# Designing a minibinder for a CarD-like protein

The starting design is a 91-residue minibinder modelled against a CarD-like/TRCF RNAP-interacting domain-containing protein. Every structure and outcome here is a model's prediction, plausible but untested by experiment.

Target sequence: MFQIGDNIVYPMHGAGKIEAIEEKEILGETKQYYVIKMSVSDMQVMIPEDKMSSSNIRPVTEINALKEIIHIFQHGESDTVPLKQRFKVNTDKIKTGKIQEAAEVVRDLMRIKKENSLNTSEKQLFDNAHKFLISELRLIKGITENQIKVFR

Starting binder: SSFFLAAALAYAYENNKEMYEFVMMAAKMMLKQPGLSKKDAKKIKKLMKKAEKAYKKLQKNPYKLFKFLNVMEKLMKKLWKVQKKLEKMQQ

Structure prediction before any mutation:
Amino acid sequence: MFQIGDNIVYPMHGAGKIEAIEEKEILGETKQYYVIKMSVSDMQVMIPEDKMSSSNIRPVTEINALKEIIHIFQHGESDTVPLKQRFKVNTDKIKTGKIQEAAEVVRDLMRIKKENSLNTSEKQLFDNAHKFLISELRLIKGITENQIKVFR
Amino acid sequence: SSFFLAAALAYAYENNKEMYEFVMMAAKMMLKQPGLSKKDAKKIKKLMKKAEKAYKKLQKNPYKLFKFLNVMEKLMKKLWKVQKKLEKMQQ
Repeated sequence: MFQIGDNIVYPMHGAGKIEAIEEKEILGETKQYYVIKMSVSDMQVMIPEDKMSSSNIRPVTEINALKEIIHIFQHGESDTVPLKQRFKVNTDKIKTGKIQEAAEVVRDLMRIKKENSLNTSEKQLFDNAHKFLISELRLIKGITENQIKVFR
Repeated sequence: SSFFLAAALAYAYENNKEMYEFVMMAAKMMLKQPGLSKKDAKKIKKLMKKAEKAYKKLQKNPYKLFKFLNVMEKLMKKLWKVQKKLEKMQQ
């Protein structure tokens, strides 16, 4: 059960903080909504309670897991994925909403970007994956700017 | 009491079609709001046109997913800003 003040990840949308729980009538239907301030914008979004129970919305990663995520990012070998499948594989990884999957996608695409340019679709995937990763990292209690810079 | 559909944008929808339809409906309702400036109406209409094109492209090409999501986010942000502006004018 999520509480006001919790930092959460909404896959494909980023990380945010629950600021309120409000009852709202939208399109003739009254439901409870979680009001969330997204970490990378000034926009507030509302998520209905039944959607908050989805298995994909989760709490933000705790600081004690960060060391392993940094290790995977810096020292993990790039996944060897055929070019024709690379967009789908990386998109599927981002859709999981897991921080390790996002870190692996960002790692692999950064390495490709350093050697070559990314095509338009992969650049947009990279920009979104990077934004999602940074949005969560910023909400990890106890994280430092130097730790976040590892992922830039 | 009147409810402004764009007062808080909801990411309640798990599929792209439902999100698209909800946001486009919110945009249409915003265009009918009293006090909406001609400049804001023009920008909203322009973003709606881009959203429609991006959605049509996504239906034919899954590689357009993040293009579509980016356009939808721009439209939602604009609707959010305009809604906040209109709420201040009504105080």

The binder's N-terminal loop lies along the target's strands, with a backbone hydrogen bond from L9 to target M46 and a salt bridge from E14 to target K51. From helix 1, F22 and M25 rest against target L27. Helix 3 places Y63, F66, K67 and N70 against the target's helices, while W80 reaches target M43 and Q44.

Each trial makes its replacements in the parent sequence, the best binder so far, and is compared with it.

## 1. What happens with A8→F, E14→I and K77→R?

The variant ranks lower, so the starting design remains the parent sequence. In the binder's loop, isoleucine cannot keep the salt bridge that E14 made with target K51, and F8 finds no steady partner. R77 on helix 3 gains a salt bridge with target D42, but the pose shifts, and the new pairing apparently fails to offset the other changes.

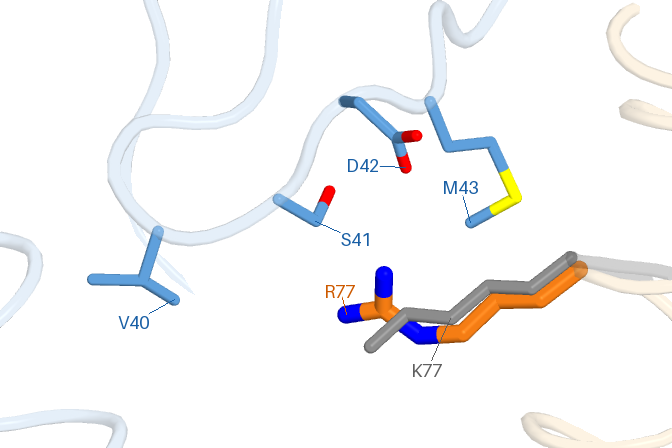
K77→R beside target S41, D42 and M43, with the old side chain gray, the new one orange and target residues blue. Throughout, dashed lines are the polar contacts of just the one model drawn; the discussion ignores those that don't recur across predictions.

## 2. How do M19→A, L65→V and F66→M fare?

They come out behind in the prediction and are dropped. Methionine at 66 reaches target I94 and F132 but gives up the phenylalanine's contacts with F87, T91 and Q124. V65 settles against target M12, A19 loses a faint touch on target H13, and binder Y63 changes partners. A flexible chain may fill the site around position 66 less well than a ring.

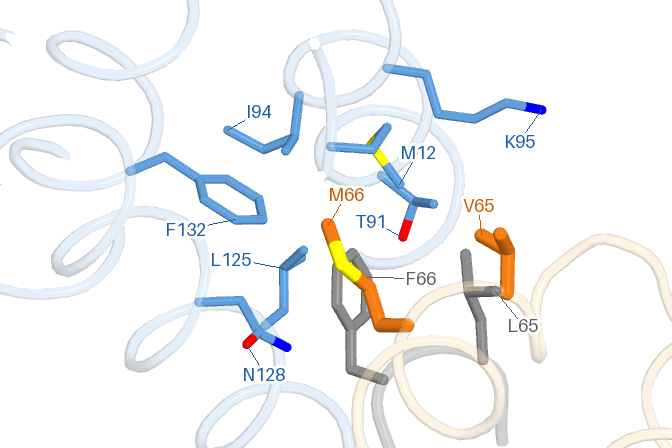
F66→M and L65→V near target M12, I94, L125 and F132.

## 3. What follows from A12→G, F66→W and M76→K?

This set is predicted to stabilize the complex and becomes the parent sequence. Tryptophan keeps the phenylalanine's contacts with target M12, F87, T91, Q124, L125 and N128, extends to I94 and F132, and hydrogen-bonds to T91. G12 and K76 only brush the target, and binder E73 loses its salt bridge with target K131. The larger ring, with its NH donor, is the likeliest source of the gain, though it is not tested alone.

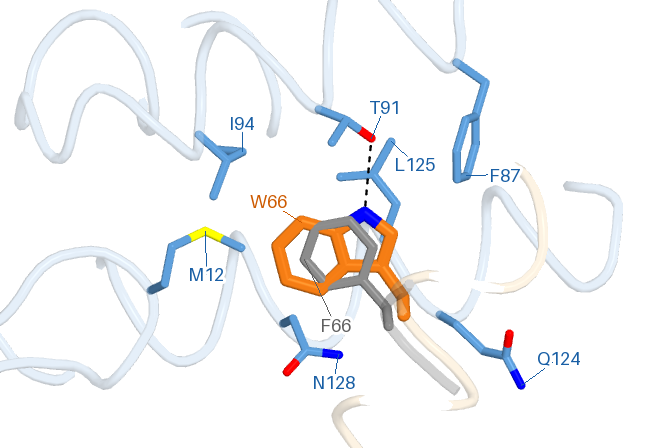
F66→W among target M12, F87, T91, I94 and L125.

## 4. What do F3→N, K67→T and W80→V do?

Together they are computed to be unfavorable, and the parent sequence stands. Each shortens a side chain that lay against the target: F3 on target K24, K67 on Q124, and W80 on M43 and Q44. The smaller residues only graze the surface, so lost packing is a reasonable explanation.

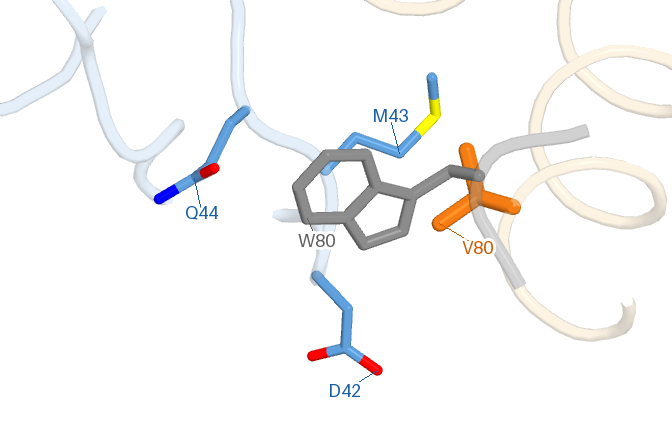
W80→V beside target D42, M43 and Q44.

## 5. How does the binder respond to G12→W, W66→F and K67→Y?

The replacements are expected to reduce affinity and are not kept. W12 spreads over target Y10, I47, P48, K51 and S55, while Y67 lies on target Q124 as lysine did. F66 gives up target I94, F132 and the hydrogen bond to T91. The added loop contacts may be too little compensation, or bulk at 12 may carry its own cost.

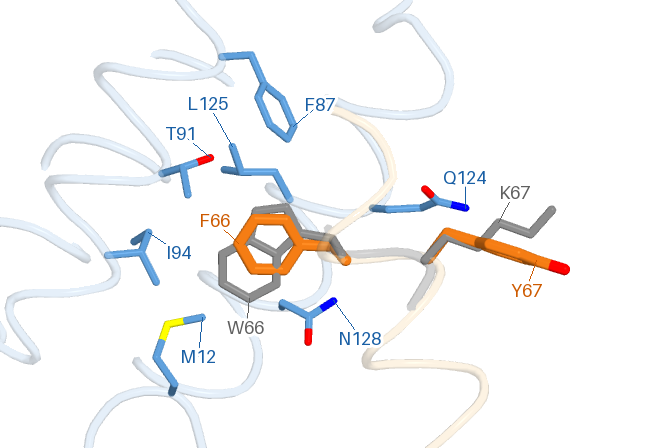
W66→F and K67→Y with target T91, I94, Q124 and L125.

## 6. What comes of F3→Y, F4→M and W66→N?

The design ranks far lower and is set aside. N66 hydrogen-bonds to target N128 and still meets Q124 and L125, but it is too small and polar to cover the hydrophobic M12, F87, I94 and F132. In the loop, positions 3 and 4 let go of target K24 and L27. Vacating the hydrophobic pocket probably accounts for much of the drop.

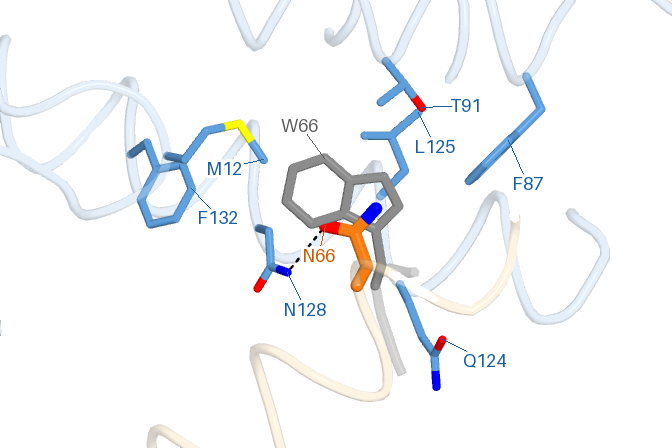
W66→N with target M12, F87, L125, N128 and F132.

## 7. Where do A10→W, Y63→L and W66→Q lead?

This variant comes out far behind in the prediction and is discarded. The model cannot place it reliably, so its contacts are unknown. In the parent sequence, A10 sits against target V45 and M46, Y63 hydrogen-bonds to the backbone of target K84, and W66 fills the pocket. Crowding the first site while stripping the others could disturb both loop and helix.

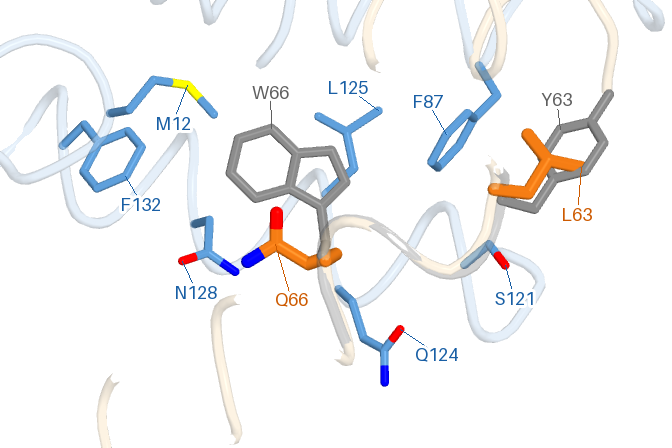
W66→Q and Y63→L near target M12, F87 and S121, with the variant laid onto the earlier design's pose.

## 8. What is the effect of F3→Q, N70→E and E73→V?

They are predicted to destabilize the complex severely, and none is retained. Q3 trades packing on target K24 for a hydrogen bond to the backbone of E25. On helix 3, E70 loses the asparagine's hydrogen bond to target N128, and V73 loses a light touch on M43. The broken bond may matter, but these contacts do not fully explain so large a fall.

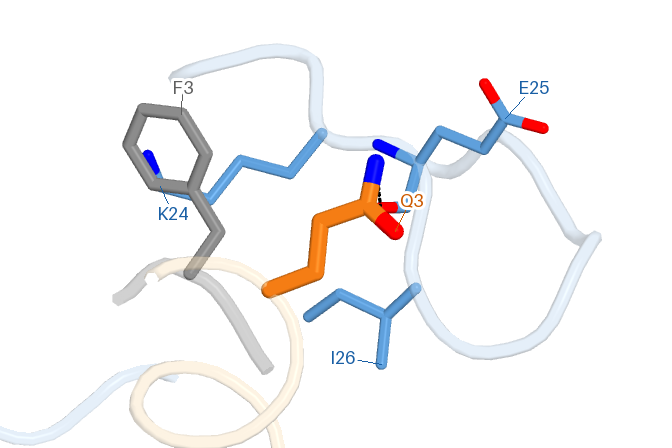
F3→Q beside target K24, E25 and I26.

## 9. What happens with A10→L, K77→V and W80→Y?

The ranking is about the same, and the parent sequence stays. Y80 preserves the packing on target M43 and Q44 and adds a hydrogen bond to the Q44 backbone. V77 also rests on M43, while L10 loses the alanine's contact with target V45 and M46. Gains and losses may cancel, and tyrosine seems a workable aromatic at 80.

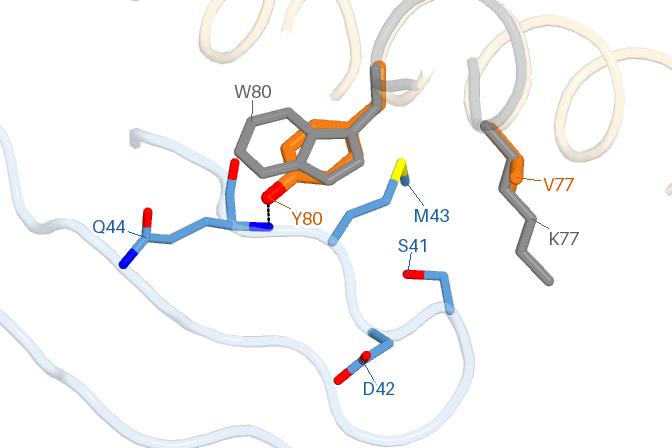
W80→Y and K77→V beside target S41, M43 and Q44.

## 10. How do Y11→D, W66→F and K76→E turn out?

The combination is computed to be unfavorable and goes no further. F66 again lacks the reach to target I94 and F132 and the bond to T91. D11 abandons the tyrosine's packing on target P48, and E76 merely skims target M43. Binder E14 loses its salt bridge with target K51 as E73 regains one with K131. The result fits a preference for tryptophan at 66, although the loop suffers too.

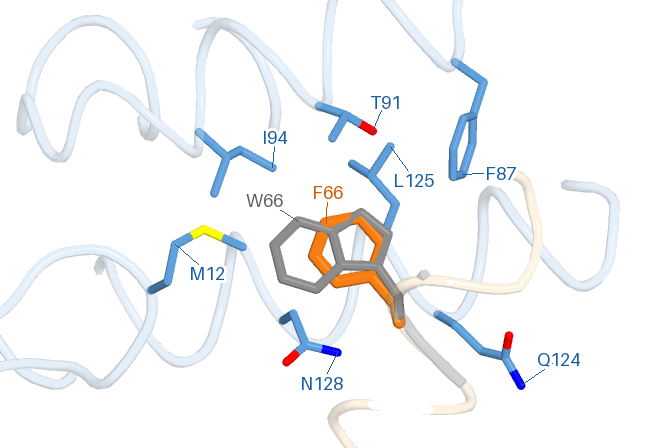
W66→F among target M12, F87, T91 and I94.

## 11. What follows from A6→L, A10→Q and P62→L?

These replacements are expected to reduce affinity sharply and are left behind. No dependable pose emerges. In the parent sequence, both alanines lie against target M46, where longer side chains might push the loop off the strand. P62 only grazes target F87, but replacing a proline could alter the local backbone of helix 3.

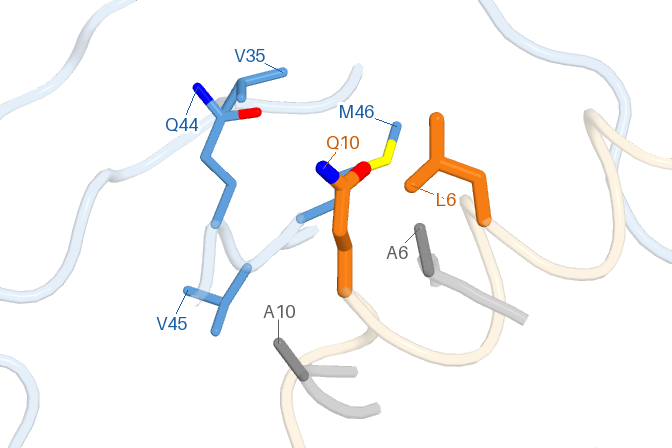
A10→Q and A6→L near target V45 and M46, with the variant laid onto the earlier design's pose.

## 12. What do L9→T, A10→V and Y11→G do?

The variant ranks higher and takes over as the parent sequence. L9 had lost steady contact, whereas T9 and G11 both form backbone hydrogen bonds with target M46. Position 10 moves from target V45 and M46 to Y33, and the tyrosine's packing on target P48 is gone. Threonine and valine favor extended backbones and glycine adds freedom, so the three may jointly help the loop pair with the target's strand.

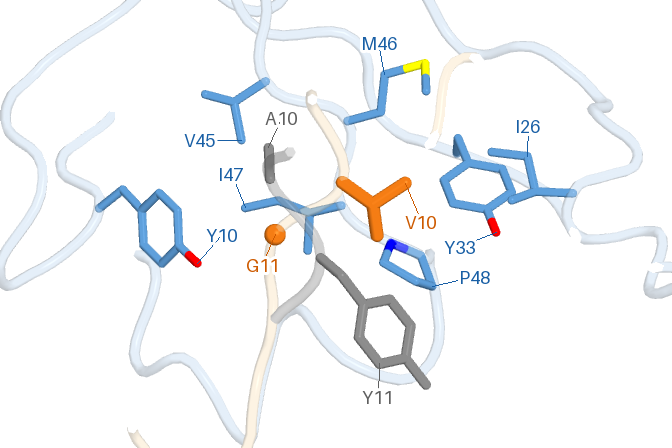
Y11→G and A10→V with target Y33, V45, M46 and P48.

## 13. How do M19→E, E73→M and K88→A fare?

The prediction is essentially level, so the parent sequence is unchanged. None of the original residues holds a steady contact, and among the new ones only M73 brushes the target, at S41 and M43. These positions seem to contribute little to the interface.

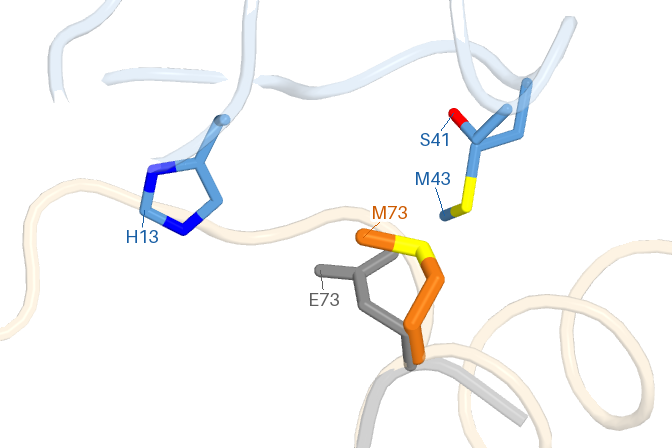
E73→M near target H13, S41 and M43.

## 14. What comes of F4→L, Y63→K and K67→A?

Affinity is expected to stay about the same, and the replacements are not adopted. K63 loses the tyrosine's hydrogen bond to the backbone of target K84, yet still lies on F87 and keeps its own backbone bond to S121. A67 largely releases target Q124, while L4 gains contact with target L27. Neither the ring at 63 nor the lysine at 67 appears essential.

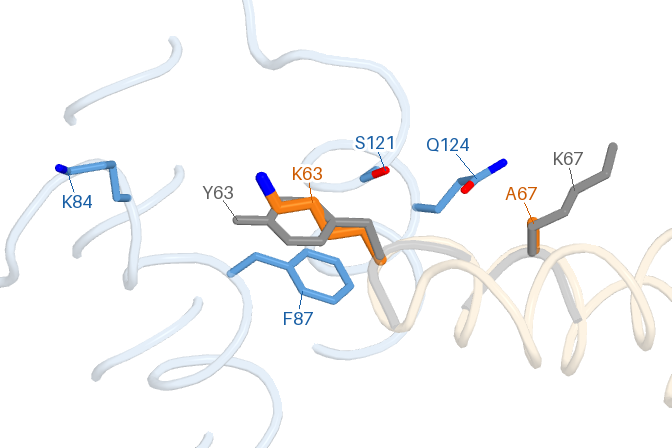
Y63→K and K67→A beside target K84, F87, S121 and Q124.

## 15. Where do F22→Y, L69→K and N70→Q lead?

They come out behind in the prediction, leaving the parent sequence in place. Y22 still rests on target L27. The longer Q70 lies against target Q124 and loses the hydrogen bond to N128, while K69 brings a charged side chain against target M12. Either the missing bond or a charge beside the hydrophobic pocket could be responsible.

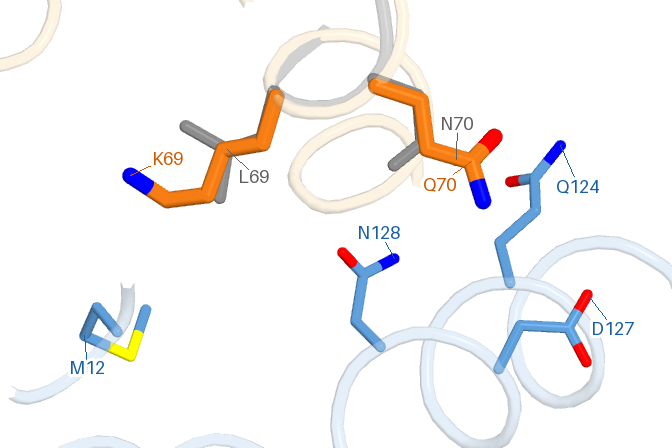
N70→Q and L69→K near target M12, Q124 and N128.

## 16. What is the effect of S2→N, G12→S and M25→Q?

The set is predicted to destabilize the complex and is not carried forward. S12 lacks the backbone hydrogen bond that glycine now makes with target Y10, perhaps because the loop needs glycine's flexibility. The polar Q25 withdraws from the hydrophobic target L27, and binder F22 loses that contact too. N2 gives up only a faint touch on target E25.

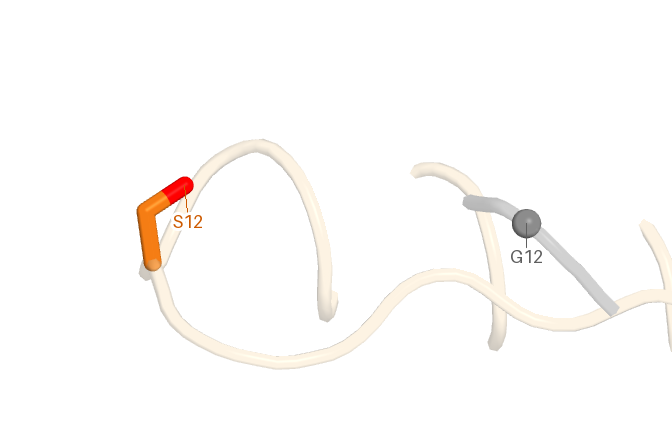
G12→S, with the old binder laid onto the new pose and no target residue close enough to be drawn.

## 17. What happens with S2→N, N70→D and K77→R?

The result is computed to be roughly neutral, and the parent sequence is retained. Aspartate, similar in size to asparagine, keeps the hydrogen bond to target N128 that glutamate and glutamine lost. This suggests length matters more than charge at 70. R77 loosens its contact with target M43, and N2 has no steady partner.

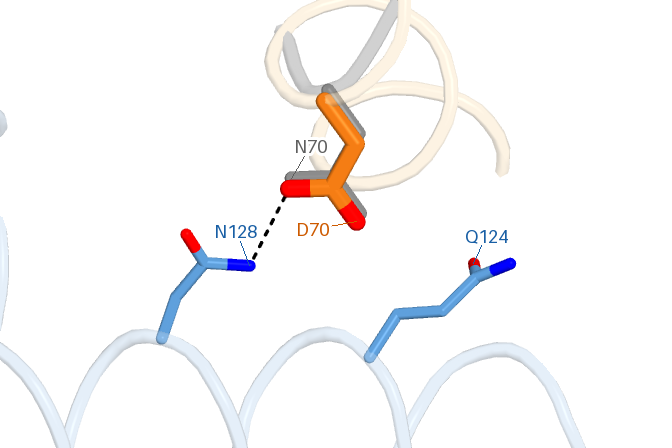
N70→D beside target Q124 and N128.

## Which design ranks highest?

The design from trial 12 is the best overall. It ranks higher than the start, has a confidently predicted interface, and carries L9→T, A10→V, Y11→G, A12→G, F66→W and M76→K.

Final binder: SSFFLAAATVGGYENNKEMYEFVMMAAKMMLKQPGLSKKDAKKIKKLMKKAEKAYKKLQKNPYKLWKFLNVMEKLKKKLWKVQKKLEKMQQ

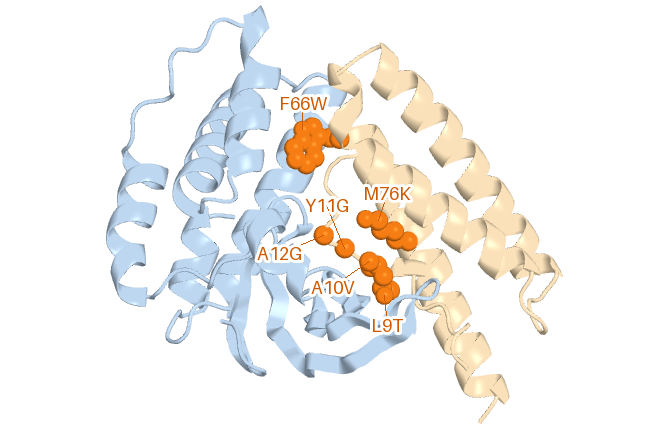
The whole final complex, with the target pale blue, the binder pale orange and side chains that differ from the start as orange spheres.

## What does this target want from a binder?

Because replacements come in groups, preferences at single positions are inferences. The predictions favor tryptophan at binder position 66, filling the pocket lined by target M12, F87, I94, L125 and F132 and hydrogen-bonding to T91. Nearby, they favor a short asparagine or aspartate at 70 to reach target N128.

Along the target's strands, they favor a compact loop, with T9, V10, G11 and G12 allowing backbone bonds to target M46 and Y10, and A6 close against M46. Supporting contacts come from an acidic residue at 14 facing target K51, hydrophobic residues at 22 and 25 on target L27, and an aromatic at 80 over target M43.

The predictions disfavor smaller or polar residues at 66 and longer ones at 70, and advise caution with bulk at 6, 10 and 12 or a charge at 69. Binder positions 19, 73 and 88 look more permissive.